# Substitutions in a nanobody against a bacterial GIY-YIG protein

The target is a bacterial GIY-YIG domain-containing protein, and the binder is a nanobody, numbered sequentially along its chain.

Target sequence: MARGGYTYIMTNKAHGVLYIGVTANLAARVLQHRNGTGSTFCKRYGLTCLVLVEPHDDMTLAIARKKALKVWKREWKIRLIEGSNPDWRDLSDLIA

Starting nanobody: EVQLVESGGGLVQAGGSLRLSCVASGIDISKTLMAWYRQPPGNERDWVATIRKSTTSYADSVKGRFTVSRDNAKNTLYLQMNSLEPEDTATYYCWDLSHLIWGQGTLVTVSS

Computed backbone of the complex, before any changes:
Amino acid sequence: MARGGYTYIMTNKAHGVLYIGVTANLAARVLQHRNGTGSTFCKRYGLTCLVLVEPHDDMTLAIARKKALKVWKREWKIRLIEGSNPDWRDLSDLIA
Amino acid sequence: EVQLVESGGGLVQAGGSLRLSCVASGIDISKTLMAWYRQPPGNERDWVATIRKSTTSYADSVKGRFTVSRDNAKNTLYLQMNSLEPEDTATYYCWDLSHLIWGQGTLVTVSS
């Protein structure tokens, strides 16, 4: 899906600090976060673990999802993550 | 190369059941996160269900009616759909996180 978008969540540990991002190129963006070049927030708190990925048909949809998630209560975001990733596995290990 | 091929769609009356299949090649589906999405006519794709290892999750609209599973020996992902409603009419797609790819989709039409 060359023109799709992804809403994703980074963290430092299970129930840790959460960063919500969007990107058209998930593999490259996750690498930036792991190298400390993705955001100053992720660098400051060591947010290197990808714990949620949501694909969308385009970036407009991905951005809208990010905006919605940013106003969610923290416990709602945790339940969302644990719904598909209860062991808080770093999903970047699954990306080829 | 990695491919996902959905099948099992068709026309079914409300209250009926269908089982969708997603046959994968070029990837071991037991070692990735697989999901089902659906695209109702004129709408964007909506998440339906996710499976990784033995963990499954479902959208609220399908909980209790749909079950995602896989057969590792056949490298096939399934979606069992029971108590179908006209609102379930959509093209259903499987998705592979590891390669960020979709299948071609299979159409499900639920008539009242």
């Amino acid at each position: 899906m060359a023109r799709g978008g992804y809403t994703y969540i980074m963290t430092n540990k299970a129930h840790g600090v959460l960063y919500i991002g969007v990107t058209a190129n998930l593999a490259a963006r996750v690498l930036q976060h792991r190298n400390g070049t993705g955001s100053t927030f992720c660098k400051r708190y060591g947010l290197t673990c990808l714990v949620l990925v949501e694909p969308h048909d385009d970036m407009t949809l991905a951005i809208a999802r990010k905006k919605a998630l940013k106003v969610w209560k923290r416990e709602w975001k945790i339940r969302l993550i644990e719904g598909s990733n209860p062991d808080w596995r770093d999903l970047s290990d699954l990306i080829a | 190369e990695v491919q996902l091929v959905e099948s099992g769609g068709g026309l079914v009356q409300a209250g009926g059941s269908l089982r969708l299949s997603c046959v994968a090649s070029g990837i071991d589906i037991s070692k990735t996160l697989m999901a089902w999405y659906r695209q109702p006519p004129g709408n964007e794709r909506d998440w339906v269900a996710t499976i990784r290892k033995s963990t499954t999750s479902y959208a609220d609209s399908v909980k209790g009616r749909f079950t995602v599973s896989r057969d590792n020996a056949k490298n096939t992902l399934y979606l069992q759909m029971n108590s179908l409603e006209p609102e379930d009419t959509a093209t259903y797609y499987c998705w592979d996180l590891s390669h960020l790819i979709w299948g071609q989709g299979t159409l499900v039409t639920v008539s009242s």

The nanobody sits against the target using CDR2, CDR3 and its framework. In CDR3, W95, L97 and L100 cover a largely hydrophobic surface formed by target Y6, L26, V53, P55, L91 and L94. Binder S98 and H99 meet the target's C-terminal tail, and CDR2 lies along target residues G83 to R89. In the framework, Y37 and W102 rest on target P55, while R45 forms a salt bridge with target D57.

All structures and binding outcomes here are computed, and none has been measured. Each candidate is built from, and compared with, the best design so far, called the current lead.

## Candidate 1: T50M+L97V

T50M+L97V is predicted to weaken binding sharply, and no reliable pose emerges. In the lead, binder T50 only grazes target S84, whereas binder L97 nestles against target V53, L91 and L94. The shorter valine may fail to fill that site, although the methionine could also contribute.

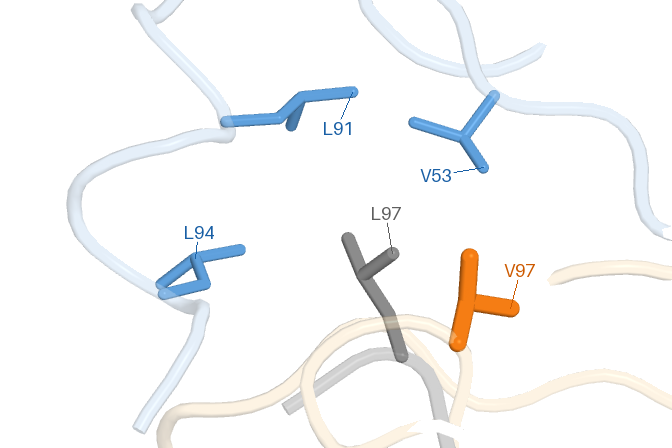
L97V laid onto the earlier pose beside target V53, L91 and L94, with the old side chain gray, the new one orange and target residues blue. Only one of the repeated predictions is pictured each time, with dashes for its possible hydrogen bonds; the text follows the consensus of the predictions, so the two can differ.

## Candidate 2: S98V+L100M

With S98V+L100M, predicted affinity is far lower and the nanobody's placement is uncertain. Binder S98 normally hydrogen-bonds to the backbone of target L94 and pairs its own backbone with target A96. Valine has no hydroxyl to offer this polar site. Binder L100, against target Y6 and L26, changes too, so this candidate cannot separate the effects.

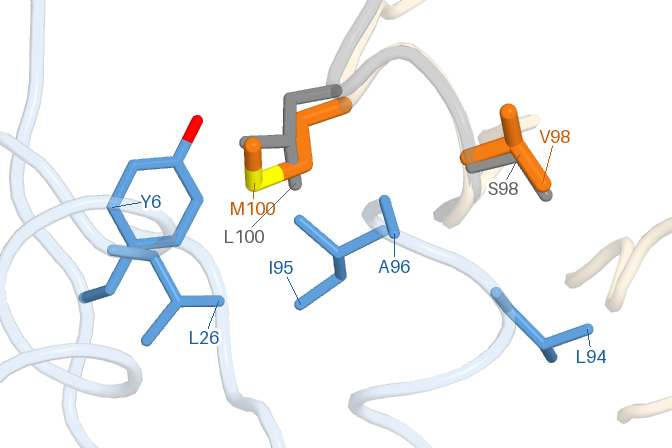
S98V and L100M near target Y6, L26, L94 and A96.

## Candidate 3: M34L+K53R+L100M

M34L+K53R+L100M outperforms the starting design in silico and becomes the current lead. Binder residue 34 has no persistent target contact in either form, R53 remains a positive charge near target R89, and M100 keeps leucine's partners. Binder R45 adds contact with target D57, while binder L97 loses target L91.

These contacts do not explain the gain. However, methionine is evidently tolerated at 100, which points to S98V in candidate 2.

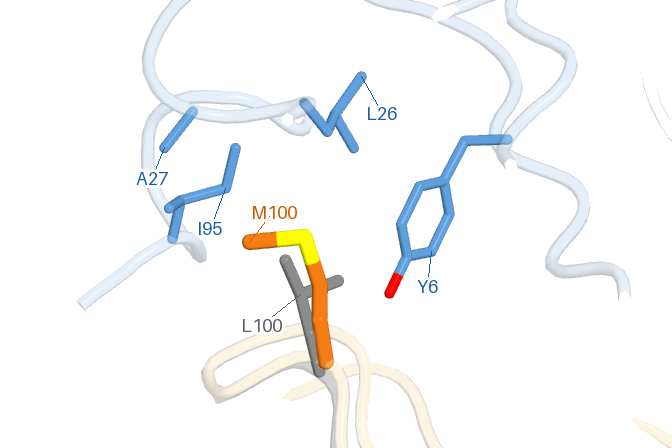
L100M beside target Y6, L26, A27 and I95.

## Candidate 4: R52V+M100L

Predicted affinity is higher with R52V+M100L, and both substitutions are carried forward. Binder R52 lay against target R89, positive against positive. Valine only brushes target R89 and L94, so relief of repulsion is a plausible contribution, while the restored L100 still meets target Y6 and L26.

Elsewhere, binder W47 settles onto target G83 and S84, and binder R53 onto target R89. Binder R45 loses its added contact, and H99 eases away from target A96.

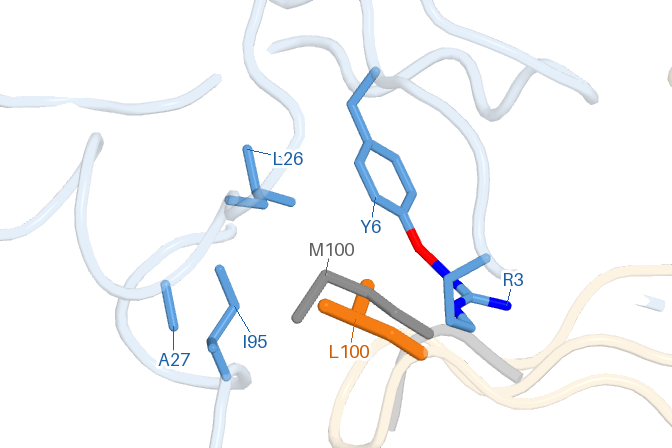
M100L beside target Y6, L26, A27 and I95.

## Candidate 5: S57T+L97W

S57T+L97W underperforms badly in silico, leaving no dependable pose. In the lead, binder S57 touches target S84 and hydrogen-bonds to its backbone, and binder L97 is surrounded by target V53, L91, L94 and I95. Tryptophan may be too large for this site, though threonine's extra methyl could also crowd its neighbor.

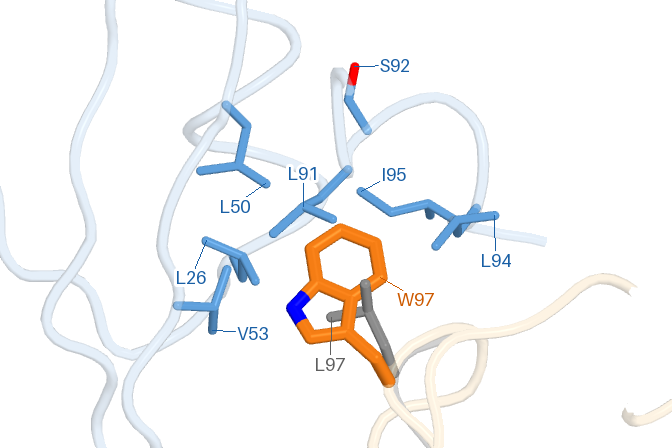
L97W among target V53, L91, L94 and I95.

## Candidate 6: V52W+R53Y+L100W

V52W+R53Y+L100W gives much lower predicted affinity, and the complex cannot be modelled with confidence. Aromatic rings replace binder V52 and R53 near target R89, and binder L100 against target Y6 and L26. Excess bulk is a reasonable guess, but no single substitution can be blamed.

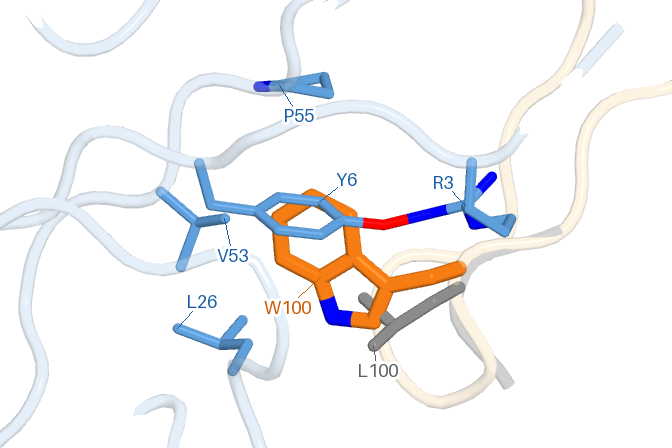
L100W laid onto the earlier pose near target Y6, L26, V53 and P55.

## Candidate 7: S98T+I101G

S98T+I101G leaves predicted affinity essentially unchanged, so the lead stays. Binder T98 preserves the hydrogen bonds to target L94 and A96 and also leans on A96. Binder residue 101 makes no lasting contact either way, and binder L33 gains target L91.

Threonine is shaped much like valine but has a hydroxyl. Its acceptance suggests that valine's problem at 98 is the missing polar group more than the branching.

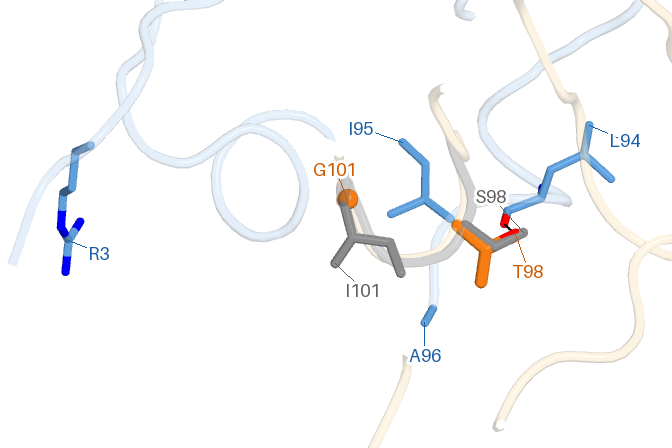
S98T and I101G with target R3, L94, I95 and A96.

## Candidate 8: T32N+S98V

Binding is predicted to weaken greatly with T32N+S98V, and no trustworthy pose remains. Binder T32 has only a glancing contact with target L94. The likelier cause is again the loss of the serine that helps hold the target's tail, although T32N is not tested alone.

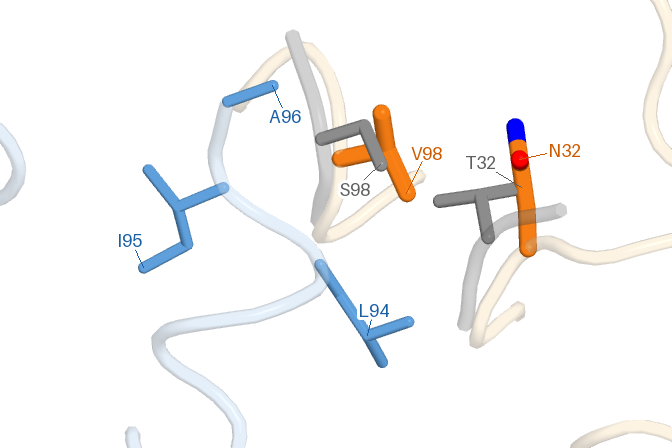
T32N and S98V near target L94, I95 and A96.

## Candidate 9: R53K+H99Y

R53K+H99Y is predicted to strengthen binding, making this the current lead. Binder K53 lies against target R89 as the arginine did, with the same like-charge pairing. Binder H99 scarcely reached target A96, but the larger tyrosine ring rests on it, and binder L33 gains target L91. Better coverage of the tail may explain the improvement, though the lysine could share the credit.

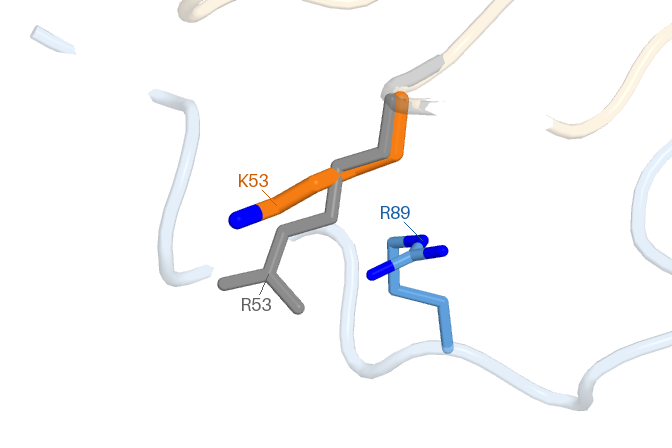
R53K beside target R89.

## Candidate 10: L97T+S98N+L100V

L97T+S98N+L100V falls far below the lead in silico, with no well-defined pose. Binder L97 covered target V53, L91 and L94, and binder L100 covered target Y6 and L26. Shortening both probably leaves this hydrophobic surface poorly filled, and asparagine simultaneously changes the residue bonded to the tail.

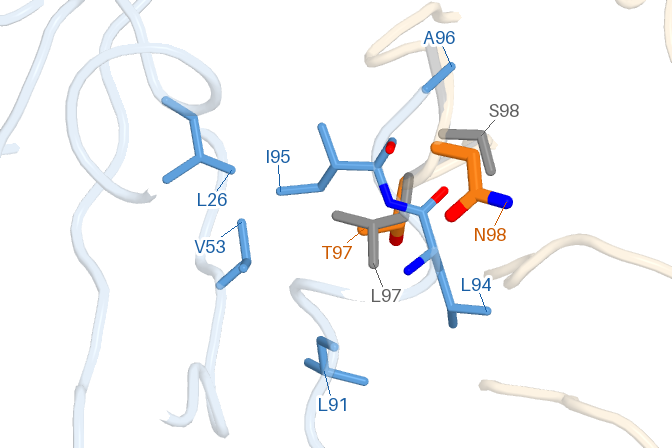
L97T and S98N laid onto the earlier pose near target V53, L91, L94 and A96.

## Candidate 11: S57T+S98V+L100M

Predicted affinity drops steeply with S57T+S98V+L100M, and the pose is unresolved. Binder S57 sat against target S84, and binder S98 bonded to target L94 and A96. Since an earlier lead carried M100, suspicion falls on S98V, with a possible contribution from S57T.

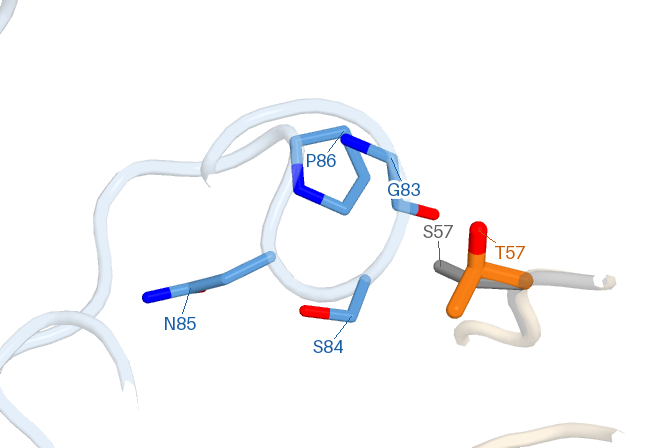
S57T laid onto the earlier pose beside target G83, S84, N85 and P86.

## Candidate 12: L97K+L100W

L97K+L100W is predicted to weaken binding severely and yields no credible pose. Lysine would bring a charge among target V53, L91 and L94, where leucine offered only hydrocarbon. Tryptophan would need more room against target Y6 and L26. Either could be responsible.

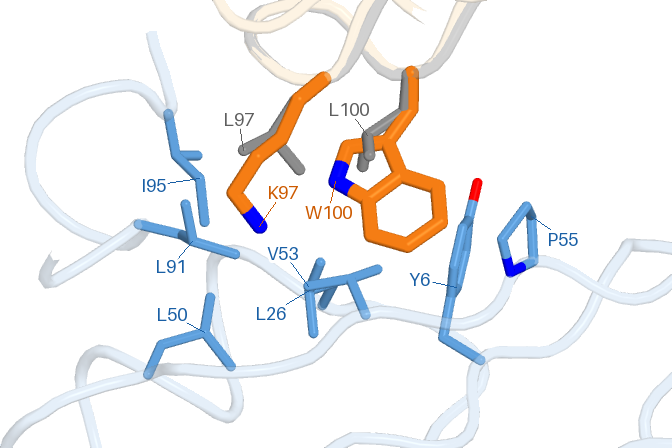
L97K and L100W laid onto the earlier pose near target Y6, L26, V53 and L91.

## Candidate 13: K31D+S57D+L97I

For K31D+S57D+L97I, predicted affinity is much lower, and the pose shifts. Binder I97 keeps target V53 and L94 but misses L91. Binder D57 touches target G83 as well as S84, and binder D31 grazes target R89 in addition to L94.

Binder W47 loses target S84, K53 no longer rests on target R89, and T55 loses its hydrogen bond to target D87. Isoleucine's different branching may matter, but so may the new negative charges.

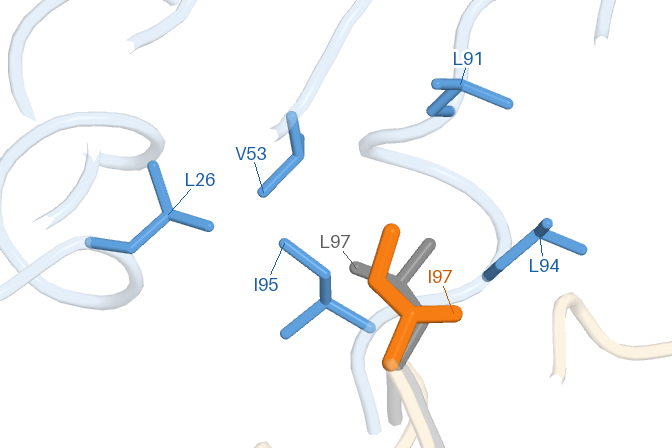
L97I among target L26, V53, L91, L94 and I95.

## Candidate 14: K53R+S98V

K53R+S98V underperforms by a wide margin in silico, without a convincing pose. Earlier leads accommodated binder R53 beside target R89. This is therefore strong, if indirect, evidence that the damage comes from valine replacing the serine bonded to the target's tail.

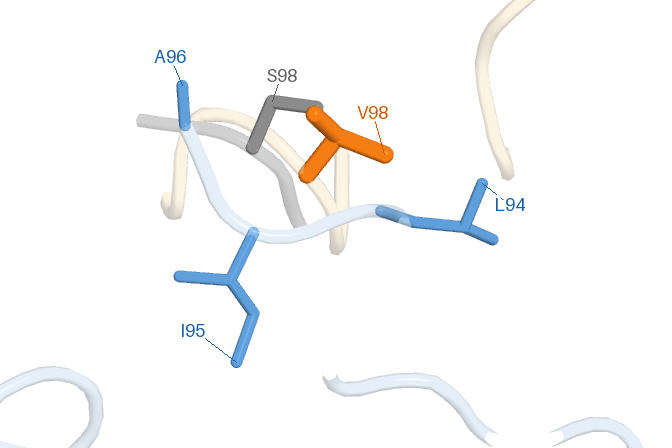
S98V beside target L94, I95 and A96.

## Candidate 15: T55D+L100M

Predicted affinity is lower with T55D+L100M. Binder T55 rested on target P86 and hydrogen-bonded to target D87. Aspartate gives up both interactions and forms a salt bridge with target R89, but it also sits near the negative D87. Binder M100 keeps its partners, and binder S57 gains a hydrogen bond to the backbone of target G83. The salt bridge apparently does not repay the repulsion and lost contacts.

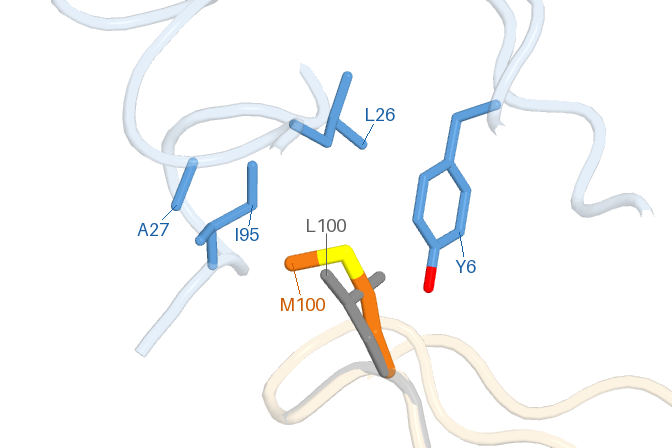
L100M beside target Y6, L26, A27 and I95.

## Candidate 16: V52I+L100M

V52I+L100M performs about as well as the lead in silico and is not kept. Binder I52 lies against target R89 as valine does in this lead, and M100 still covers target Y6 and L26. Both sites seem to accept similar hydrophobic side chains, which further implicates T55D in candidate 15.

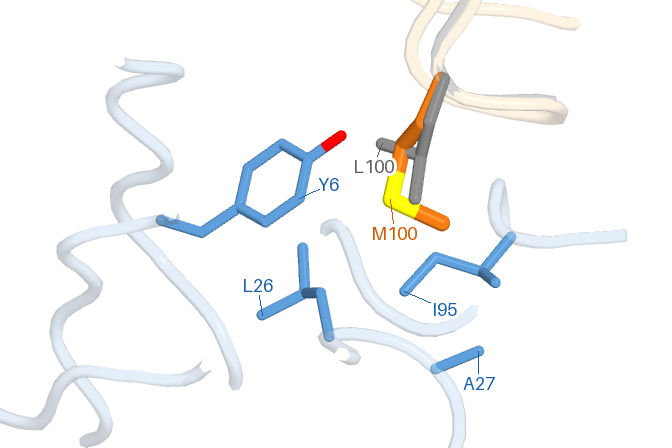
L100M with target Y6, L26, A27 and I95.

## Candidate 17: T50R+T55Y+S98N

T50R+T55Y+S98N is predicted to weaken binding markedly. Binder R50 touches and hydrogen-bonds to target S84, which threonine only grazed. Binder Y55 keeps target P86 and the bond to D87, while binder N98 retains the bonds to the tail.

Binder W47 and S57 both lose target S84, though S57 gains a bond to the backbone of target G83. The larger residues may displace their neighbors, but the contacts do not fully explain so large a fall.

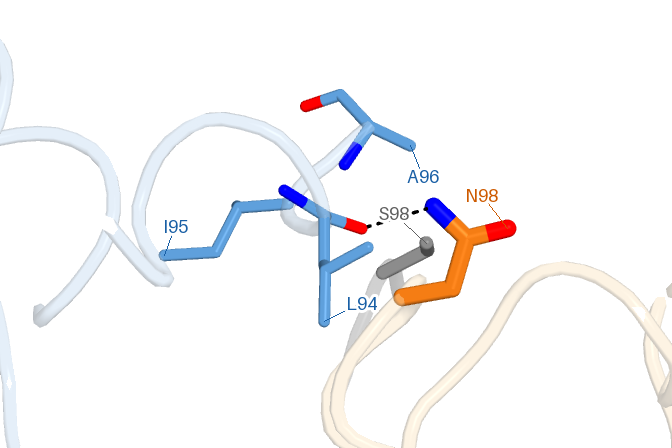
S98N beside target L94, I95 and A96.

## The final design

Candidate 9 is the best design overall, with a confidently modelled interface and far higher predicted affinity than the start. Its net substitutions are M34L+R52V+H99Y, since positions 53 and 100 have returned to their original residues.

Final nanobody: EVQLVESGGGLVQAGGSLRLSCVASGIDISKTLLAWYRQPPGNERDWVATIVKSTTSYADSVKGRFTVSRDNAKNTLYLQMNSLEPEDTATYYCWDLSYLIWGQGTLVTVSS

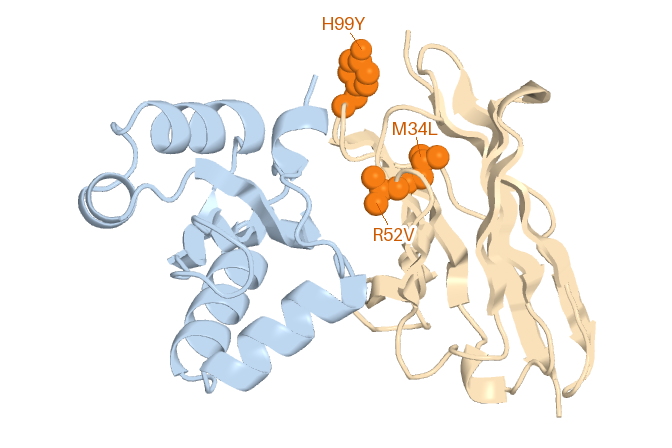
The whole final complex, with the target pale blue, the binder pale orange and side chains that differ from the start shown as orange spheres.

## What this target wants from a binder

The predictions favor a closely fitted hydrophobic CDR3. Leucine suits binder position 97, against target V53, L91 and L94: every candidate replacing it fares far worse, although each also carries other substitutions. Position 100 accepts leucine or methionine against target Y6 and L26. The target's tail favors a small hydroxyl-bearing residue, serine or threonine, at binder 98, and tyrosine at 99 appears to help cover target A96.

In CDR2, the predictions favor valine or isoleucine at binder 52 beside target R89, lysine or arginine at 53, and threonine at 55 beside target P86 and D87. Serine at binder 57 and W47 cover target S84. Binder Y37, W95 and W102 around target P55, and the salt bridge from binder R45 to target D57, complete the interface but are never varied.

The clearest thing to avoid is valine at binder 98. The predictions also disfavor aspartate at 55 and, less certainly, shorter, bulkier or charged residues at 97 and tryptophan at 100.